Side-chain swaps in an antibody Fv modelled against a DUF2442 protein

The target is a DUF2442 domain-containing protein from Novosphingobium.

Target sequence: MPNLTFTTAVRKRSQDRYAVEFPGQWEATRYRFFIAGEVLEELGDLEPAIDAETALPVFDDQLGTLLPAADFVWSRSDKLQDEYVITSELLQEFKRDNHSLDEKDSPAEDGKQAF

Starting Fv, numbered sequentially along each chain: VH: QVQLPESGPRLVKPSETLSLTCSVSGESINNAHVLWTWIRQHPGKGLEWIGNIDYSGTTNYSPSLKTRLTISIDTSKNQFYLRLNSATAADTAVYYCARMERIHYPGGGSTWAIIVWGQGTTVTVSS VL: DIVMTQSPLSLPVTPGEPASISCRSSQSLVVKGGYNLLDWYLQKPGQSPQLLIYLASIRASGVPDRFSGSGSGTYFTLKISRVEAEDVGVYYCMQTYQAPPTFGQGTKVEIK

The two are predicted to dock like this:
């Protein structure tokens, strides 16, 4: 069951690791999430080492997979860490456990019109 | 840290065009998760959304202002603009630029919230 | 347009005591999953507004835990468990359920 809210406007290429980072929140607690660069390479069919100009568009295009994967990794954790890294291995584990994501839930609209 | 200073003439004569610039600093305006937004506050009254523009130039306008309103963006200057034609005294207000950010809630839906506001600039429409 | 109606419009408070502000929308703001597209802002004297609460109940970054939001559908409440002097200003609710996004008329909170 999805549990986190995410704010993706502040996503950025991480300064201290090969990843794109973004925040997530459960109730009052905020967490740092990282999509490993290897995941972005695979999803974008790209060669290492990708810079922000290349990495962020791949991240933005893949949110429908990456945000549920981040929630999955967090949901199975003991929630004692404040940082979570989504690796290729964890993404594959997510995909195995969640086959129906490609089919989507009902395409019900959120509100009448978002701007 | 992101800052959104507004600039432009503080006095506008009736029937003339009200023009404001928002200069985005601390980040690139080219961000798919942001709506670059204009909001105004009339004297002694509440807040009114004017409209927004995304990084690609797609706009949404307040229905009450739409016929007089143009919002535009220049990503090379990291700026976006408000142009309101045929100004009247009713357009006297504090004008804010704002950064509306996409918020993803569980189940694949999203919404918008205003996370960063400019300091505001007072525009008076008077002869 | 969705009309947002706040109550009270003026709220004199004593520091250390609780405060409560309500916001009513002319239409339901509920979306799939039970989330409500309702935000709260505070405009302190001489300042720009700042986000306090989004999705009706989630505190924005840096907002003290004495602020809480609740409600669903058409009726929402912002509560301050113990008012501090720095909490004075005008509180606004805003809906983002449909265009145009609209604000309540504001609730002025001041020390009595």
């Amino acid at each position: 069951m999805p549990n986190l809210t995410f704010t993706t406007a502040v996503r950025k290429r991480s300064q201290d690791r090969y990843a794109v980072e973004f925040p997530g929140q459960w109730e009052a607690t905020r967490y740092r999430f990282f999509i490993a660069g290897e995941v972005l390479e695979e999803l974008g069919d790209l060669e290492p080492a990708i810079d922000a100009e290349t990495a962020l568009p791949v991240f933005d295009d893949q949110l429908g997979t990456l945000l549920p994967a981040a929630d999955f990794v967090w949901s199975r954790s003991d929630k004692l860490q404040d940082e979570y890294v989504i690796t290729s291995e964890l993404l594959q584990e997510f995909k195995r456990d969640n086959h129906s994501l490609d089919e989507k839930d009902s395409p019900a609209e959120d509100g009448k019109q978002a701007f | 840290q992101v800052q959104l200073p507004e600039s432009g003439p503080r006095l506008v004569k009736p029937s003339e065009t009200l023009s404001l610039t928002c200069s985005v600093s601390g980040e690139s305006i080219n961000n798919a998760h942001v709506l670059w937004t204009w909001i105004r506050q009339h004297p002694g009254k509440g807040l009114e959304w004017i409209g927004n523009i995304d990084y690609s130039g797609t706009t949404n306008y307040s229905p009450s202002l739409k016929t007089r309103l143009t919002i535009s963006i220049d990503t090379s200057k990291n700026q976006f603009y408000l142009r309101l034609n045929s100004a009247t005294a009713a357009d006297t207000a504090v004008y804010y630029c704002a950064r509306m950010e996409r918020i993803h809630y569980p189940g694949g839906g999203s919404t918008w919230a205003i996370i960063v506001w400019g300091q505001g600039t007072t525009v008076t429409v008077s002869s | 347009d969705i009309v947002m109606t706040q109550s009270p419009l003026s709220l004199p408070v004593t520091p250390g005591e609780p405060a409560s502000i309500s916001c009513r929308s002319s239409q339901s703001l509920v979306v799939k999953g039970g989330y409500n597209l309702l935000d709260w802002y505070l405009q302190k004297p001489g300042q720009s507004p700042q986000l306090l609460i989004y999705l009706a109940s989630i505190r924005a970054s840096g907002v003290p835990d004495r602020f809480s939001g609740s409600g669903s559908g058409t009726y929402f409440t912002l509560k301050i468990s113990r008012v501090e002097a720095e909490d004075v200003g005008v509180y606004y609710c805003m809906q983002t359920y449909q265009a145009p996004p609209t604000f309540g008329q504001g609730t002025k909170v001041e020390i009595k």

All structures and binding effects described here are predicted by computation; none has been measured.

Step 1. The first variant carries heavy-chain N31Y/G107P. In the starting design, which is the initial baseline, N31 in CDR-H1 hydrogen-bonds to the backbone of target A9, and G107 in CDR-H3 grazes target P2. The pair is predicted to destabilize the complex greatly and is dropped. The variant cannot be placed reliably on the target. A lost hydrogen bond or a proline-constrained loop could be responsible.

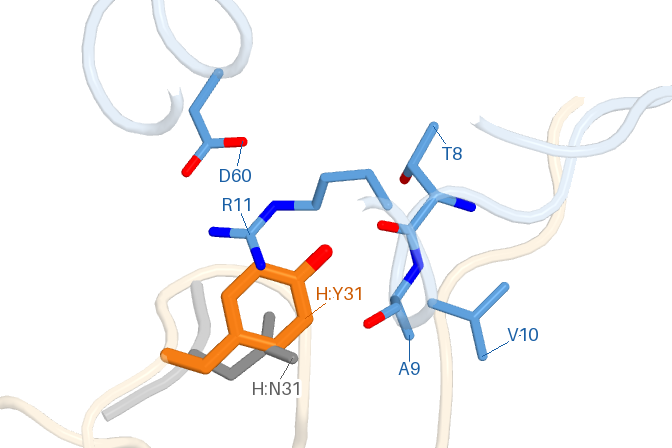
Heavy-chain N31Y, laid onto the earlier design's pose, with the old side chain in gray, the new one in orange and target T8, A9, V10, R11 and D60 in blue. Each close-up shows one of several predicted models, with close polar atoms joined by dashes; some don't hold up in repeat predictions, and the text doesn't count them.

Step 2. Heavy-chain H33F is paired with light-chain K32S. H33 in CDR-H1 hydrogen-bonds to target T8 and D60 and also lies against A9, R11 and L63, while K32 in CDR-L1 only brushes target D105, S106 and D110. The modelled interaction gets much weaker, and the baseline stands. No dependable binding geometry emerges. Phenylalanine lacks the hydrogen-bonding ring nitrogens of histidine, a plausible cause, although the swaps are not separated.

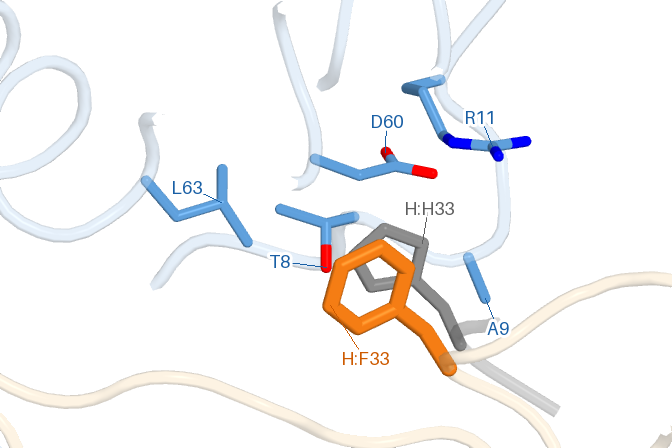
Heavy-chain H33F with target T8, A9, R11, D60 and L63.

Step 3. Light-chain K32R/L55D changes two marginal contacts: K32 near target D105, S106 and D110, and L55 in CDR-L2 near target T5. These swaps are predicted to diminish binding sharply, and neither is kept. The variant's placement is again uncertain, and the faint original contacts do not explain so large a loss.

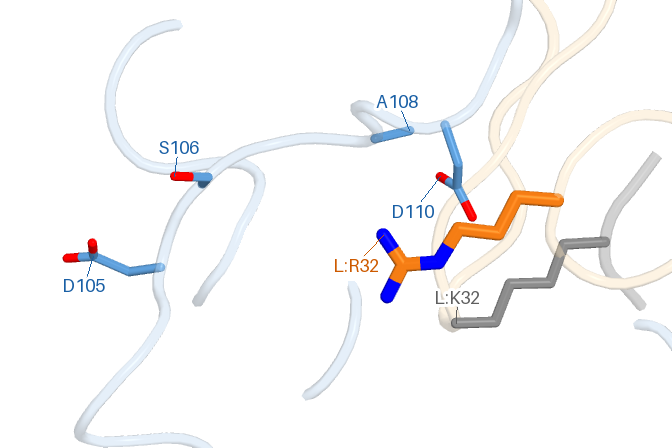
Light-chain K32R beside target D105, S106, A108 and D110.

Step 4. Light-chain S61L replaces a CDR-L2 serine that just reaches target R30. The swap is predicted to stabilize the complex and enters the baseline. Leucine now rests against target R30, probably because its longer, nonpolar side chain can cover the aliphatic part of the arginine.

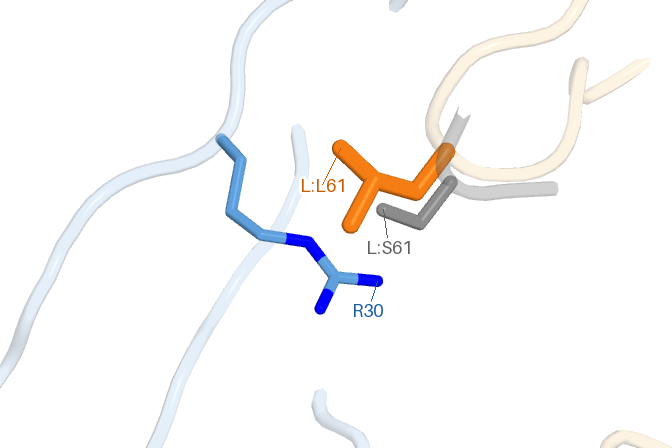
Light-chain S61L next to target R30.

Step 5. Heavy-chain E101Y alters a CDR-H3 glutamate that lies against target A9. The modelled interaction gets weaker, so glutamate stays. Tyrosine spreads over target T7, A9 and V10, but heavy-chain R99 loses its hydrogen bond to the backbone of target A9. The wider packing apparently fails to repay the disturbance to this polar site.

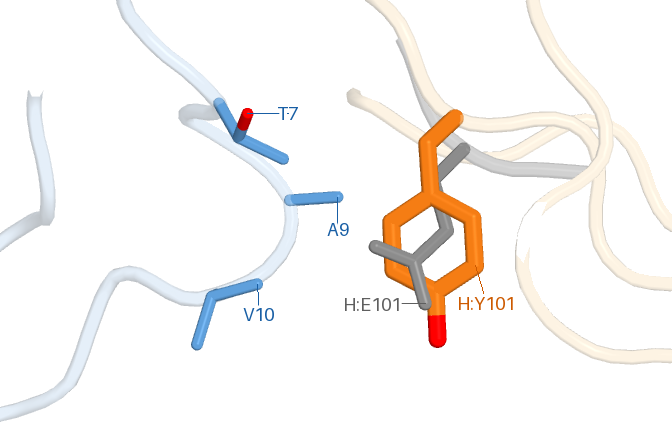
Heavy-chain E101Y with target T7, A9 and V10.

Step 6. Heavy-chain N31F exchanges the asparagine that hydrogen-bonds to the backbone of target A9. This swap is predicted to diminish binding and is set aside. The phenyl ring only skims target A9 and R11, which suggests that a useful hydrogen bond is given up for very little packing.

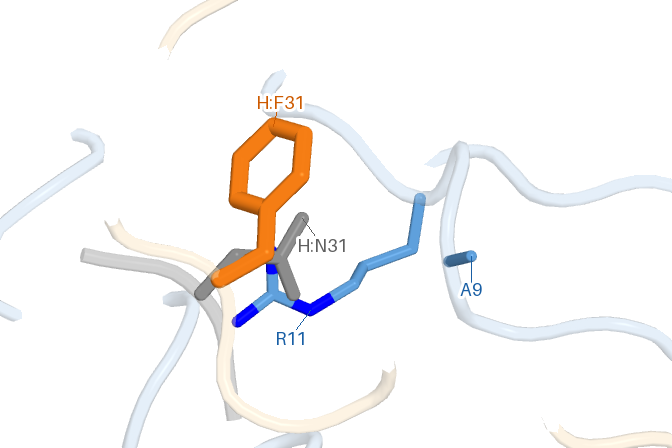
Heavy-chain N31F near target A9 and R11.

Step 7. Light-chain P101Y replaces a CDR-L3 proline in contact with target F115. Predicted binding is about the same, and the baseline keeps proline. The Fv shifts, the tyrosine finds no lasting partner, and heavy-chain L35, M100 and W112 all lose contact with target F115. Light-chain K32 meanwhile meets target Q113, so the altered arrangement may offset those losses.

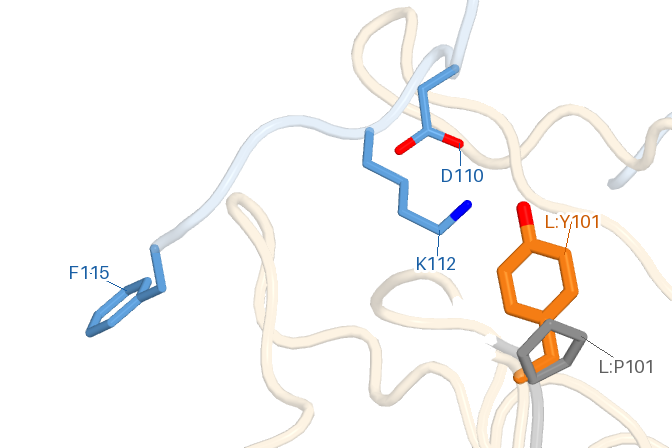
Light-chain P101Y with target D110, K112 and F115.

Step 8. Heavy-chain P106I is combined with light-chain G33S. P106 in CDR-H3 sits against target N3 and L4, whereas G33 in CDR-L1 has no consistent contact. Together they are predicted to boost binding, and both are carried forward. Isoleucine contacts target D71, and serine hydrogen-bonds to target D110 through both its backbone and its side chain. Heavy-chain Y105 also bonds to target D110 and heavy-chain I103 settles against target T5 and T7, while light-chain A99 loosens from target F115. The polar network around the aspartate is a likely contributor, but neither swap can be credited alone.

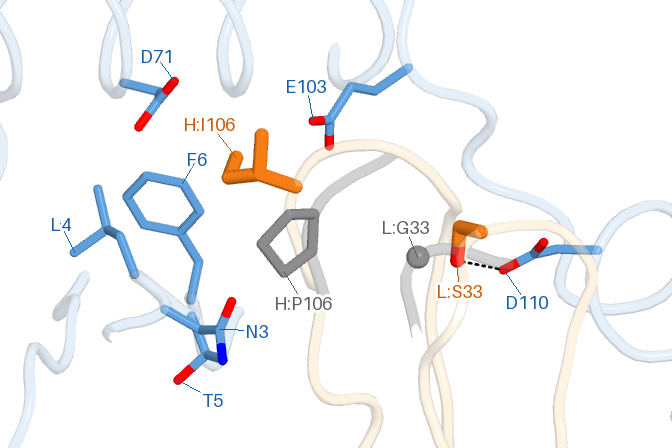
Heavy-chain P106I and light-chain G33S among target N3, L4, T5, F6, D71, E103 and D110.

Step 9. The swaps are light-chain K32Y/T96V. K32 now hydrogen-bonds to target D110 through its own backbone, and T96 in CDR-L3 contacts target F115. The modelled interaction gets stronger, making this variant the baseline. Tyrosine keeps the backbone-to-backbone bond and lies against target P107 and D110. Valine scarcely reaches target F115, and heavy-chain H104 loses its packing against target F6. Aromatic rings pair well with proline, which may explain the gain, though the tyrosine is not tested separately.

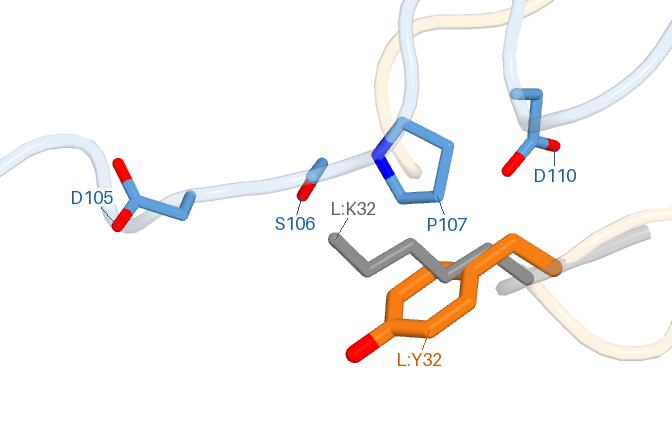
Light-chain K32Y beside target D105, S106, P107 and D110.

Step 10. Heavy-chain H104F accompanies light-chain A99L. H104 in CDR-H3 shares a backbone hydrogen bond with target F6, bonds to target T8 and contacts target L67; A99 in CDR-L3 grazes target F115. The predicted stability of the complex is essentially unchanged, and neither swap is adopted. Phenylalanine retains the backbone bond but trades the bond to target T8 for contact with target L63. Leucine contacts target Q113 and F115, also bonding to Q113 through its backbone. Added contacts may balance the lost hydrogen bond.

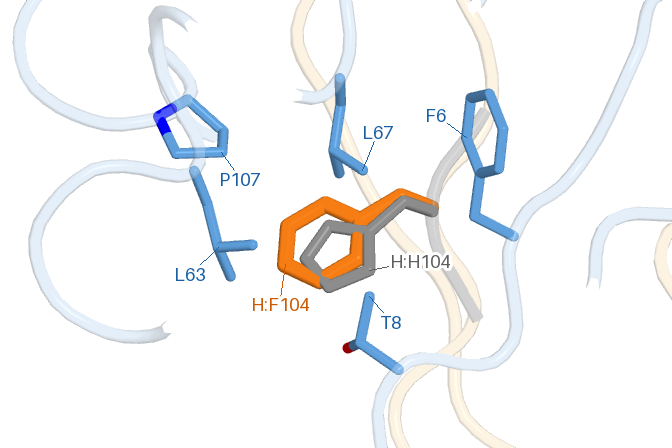
Heavy-chain H104F with target F6, T8, L63, L67 and P107.

Step 11. Heavy-chain H33Y replaces the histidine that bonds to target T8 and D60 and lies against A9 and R11. The swap is predicted to destabilize the complex and is discarded. Tyrosine keeps the bond to target D60 and reaches target L63, but no longer bonds to target T8. Heavy-chain R99 and E101 also lose their hold on target A9, so the larger ring seems to disrupt the neighbouring contacts.

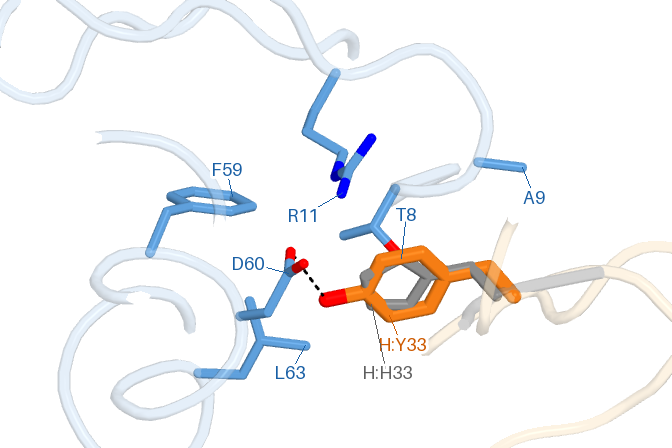
Heavy-chain H33Y among target T8, A9, R11, F59, D60 and L63.

Step 12. Heavy-chain E101Y and light-chain A99L are applied together. The glutamate rests on target A9, and the alanine lightly touches target F115. The modelled interaction becomes far weaker, leaving the baseline in place. Tyrosine again covers target T7, A9 and V10, and leucine meets target F115. Light-chain V31 and L37 lose target K112, while light-chain L37 and heavy-chain S110 engage target Q113. Step 5 points to the tyrosine as a liability, and the rearrangement around target K112 may add to the cost.

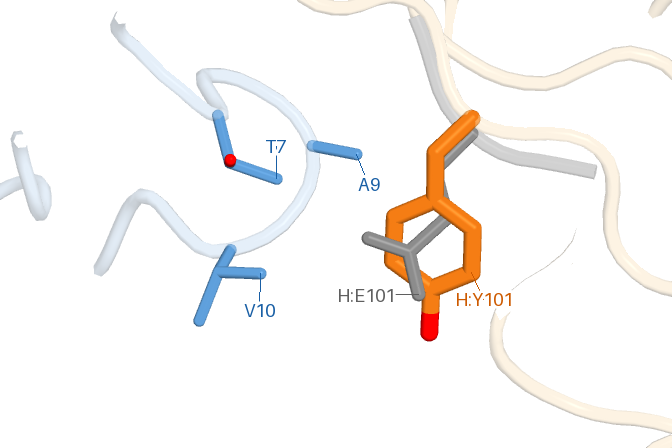
Heavy-chain E101Y beside target T7, A9 and V10.

Step 13. Heavy-chain W112P changes a CDR-H3 tryptophan that lies against target F115. Little difference in binding is predicted, and tryptophan is retained. Proline still contacts target F115, which gains light-chain V96 as a partner and loses heavy-chain L35. Light-chain packing against target K112 gives way to contacts with target Q113, including a hydrogen bond from heavy-chain R102. The large indole appears dispensable, perhaps because these exchanges cancel.

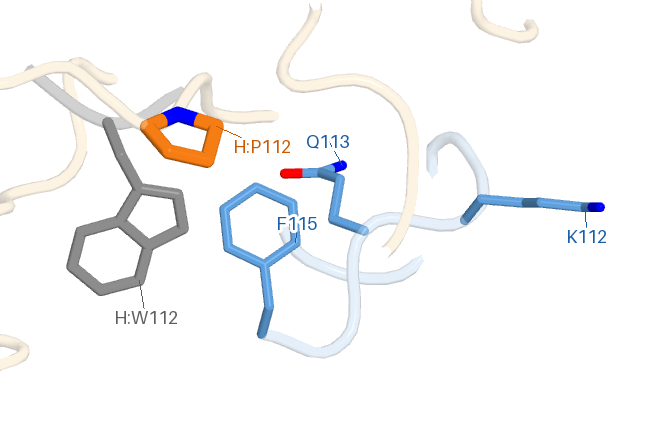
Heavy-chain W112P with target K112, Q113 and F115.

Step 14. Light-chain L61S restores the original serine where leucine now contacts target Q25, A28 and R30. The reversal is predicted to diminish binding greatly, so leucine remains. Serine makes only glancing contact with target Q25 and R30 and seems too short to cover this patch. The loss is larger than the gain in step 4, possibly because the leucine has since acquired a broader footprint.

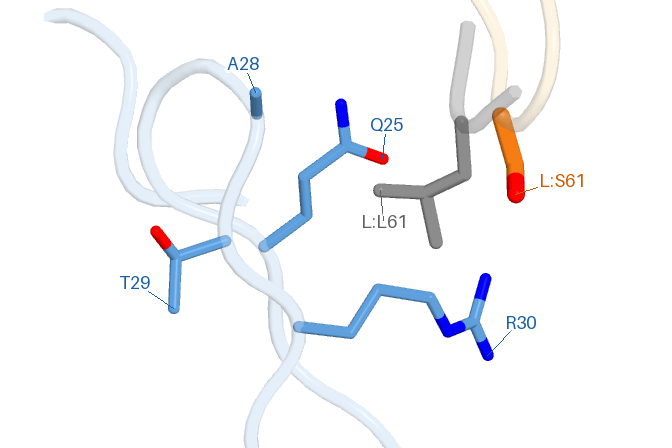
Light-chain L61S near target Q25, A28, T29 and R30.

Step 15. Light-chain Y54F removes the hydroxyl from a framework tyrosine that touches and hydrogen-bonds to target T5 and Q25. The modelled interaction holds roughly steady, and the baseline is unchanged. Phenylalanine keeps only the packing against target Q25. The hydrogen bonds may bring little net benefit, since water can satisfy the same polar groups.

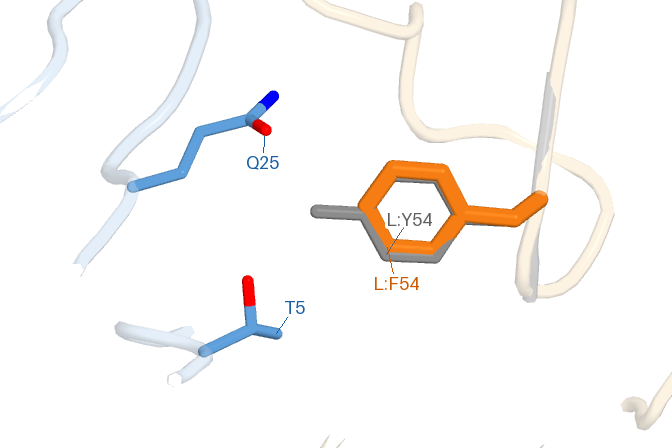
Light-chain Y54F with target T5 and Q25.

The best design is the baseline reached in step 9, carrying heavy-chain P106I and light-chain K32Y/G33S/S61L/T96V. It is predicted to bind far better than the starting Fv, with moderate confidence in the modelled interface.

Final Fv: VH: QVQLPESGPRLVKPSETLSLTCSVSGESINNAHVLWTWIRQHPGKGLEWIGNIDYSGTTNYSPSLKTRLTISIDTSKNQFYLRLNSATAADTAVYYCARMERIHYIGGGSTWAIIVWGQGTTVTVSS VL: DIVMTQSPLSLPVTPGEPASISCRSSQSLVVYSGYNLLDWYLQKPGQSPQLLIYLASIRALGVPDRFSGSGSGTYFTLKISRVEAEDVGVYYCMQVYQAPPTFGQGTKVEIK

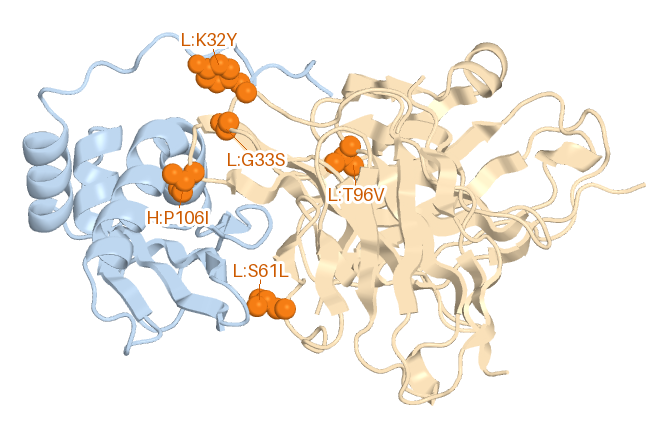
The whole final complex, with the target in pale blue, the binder in pale orange and side chains that differ from the start as orange spheres.

Around target T8, A9 and D60, the predictions favor the existing polar side chains of heavy-chain N31, H33, R99 and E101. Phenylalanine or tyrosine is best avoided at heavy-chain positions 31 and 33, as is tyrosine at 101: every variant carrying one has weaker predicted binding, even where packing expands.

The clearest preference for added nonpolar bulk is at light-chain position 61, where leucine covers target Q25, A28 and R30 and serine is disfavored. Near target P107 and D110, the predictions favor an aromatic ring at light-chain position 32 and a small hydrogen-bond donor at 33, supported by heavy-chain Y105. The evidence for these light-chain choices, as for heavy-chain I106 and light-chain V96, comes only from paired swaps.

Heavy-chain position 104 keeps its backbone bond to target F6 with either histidine or phenylalanine. The nonpolar residues around target F115 tolerate the swaps tried at heavy-chain 112 and light-chain 101, and light-chain 54 can do without its hydroxyl, but none of these changes brings a predicted gain. Overall, the predictions favor extending light-chain contacts while preserving the heavy-chain polar network around target A9.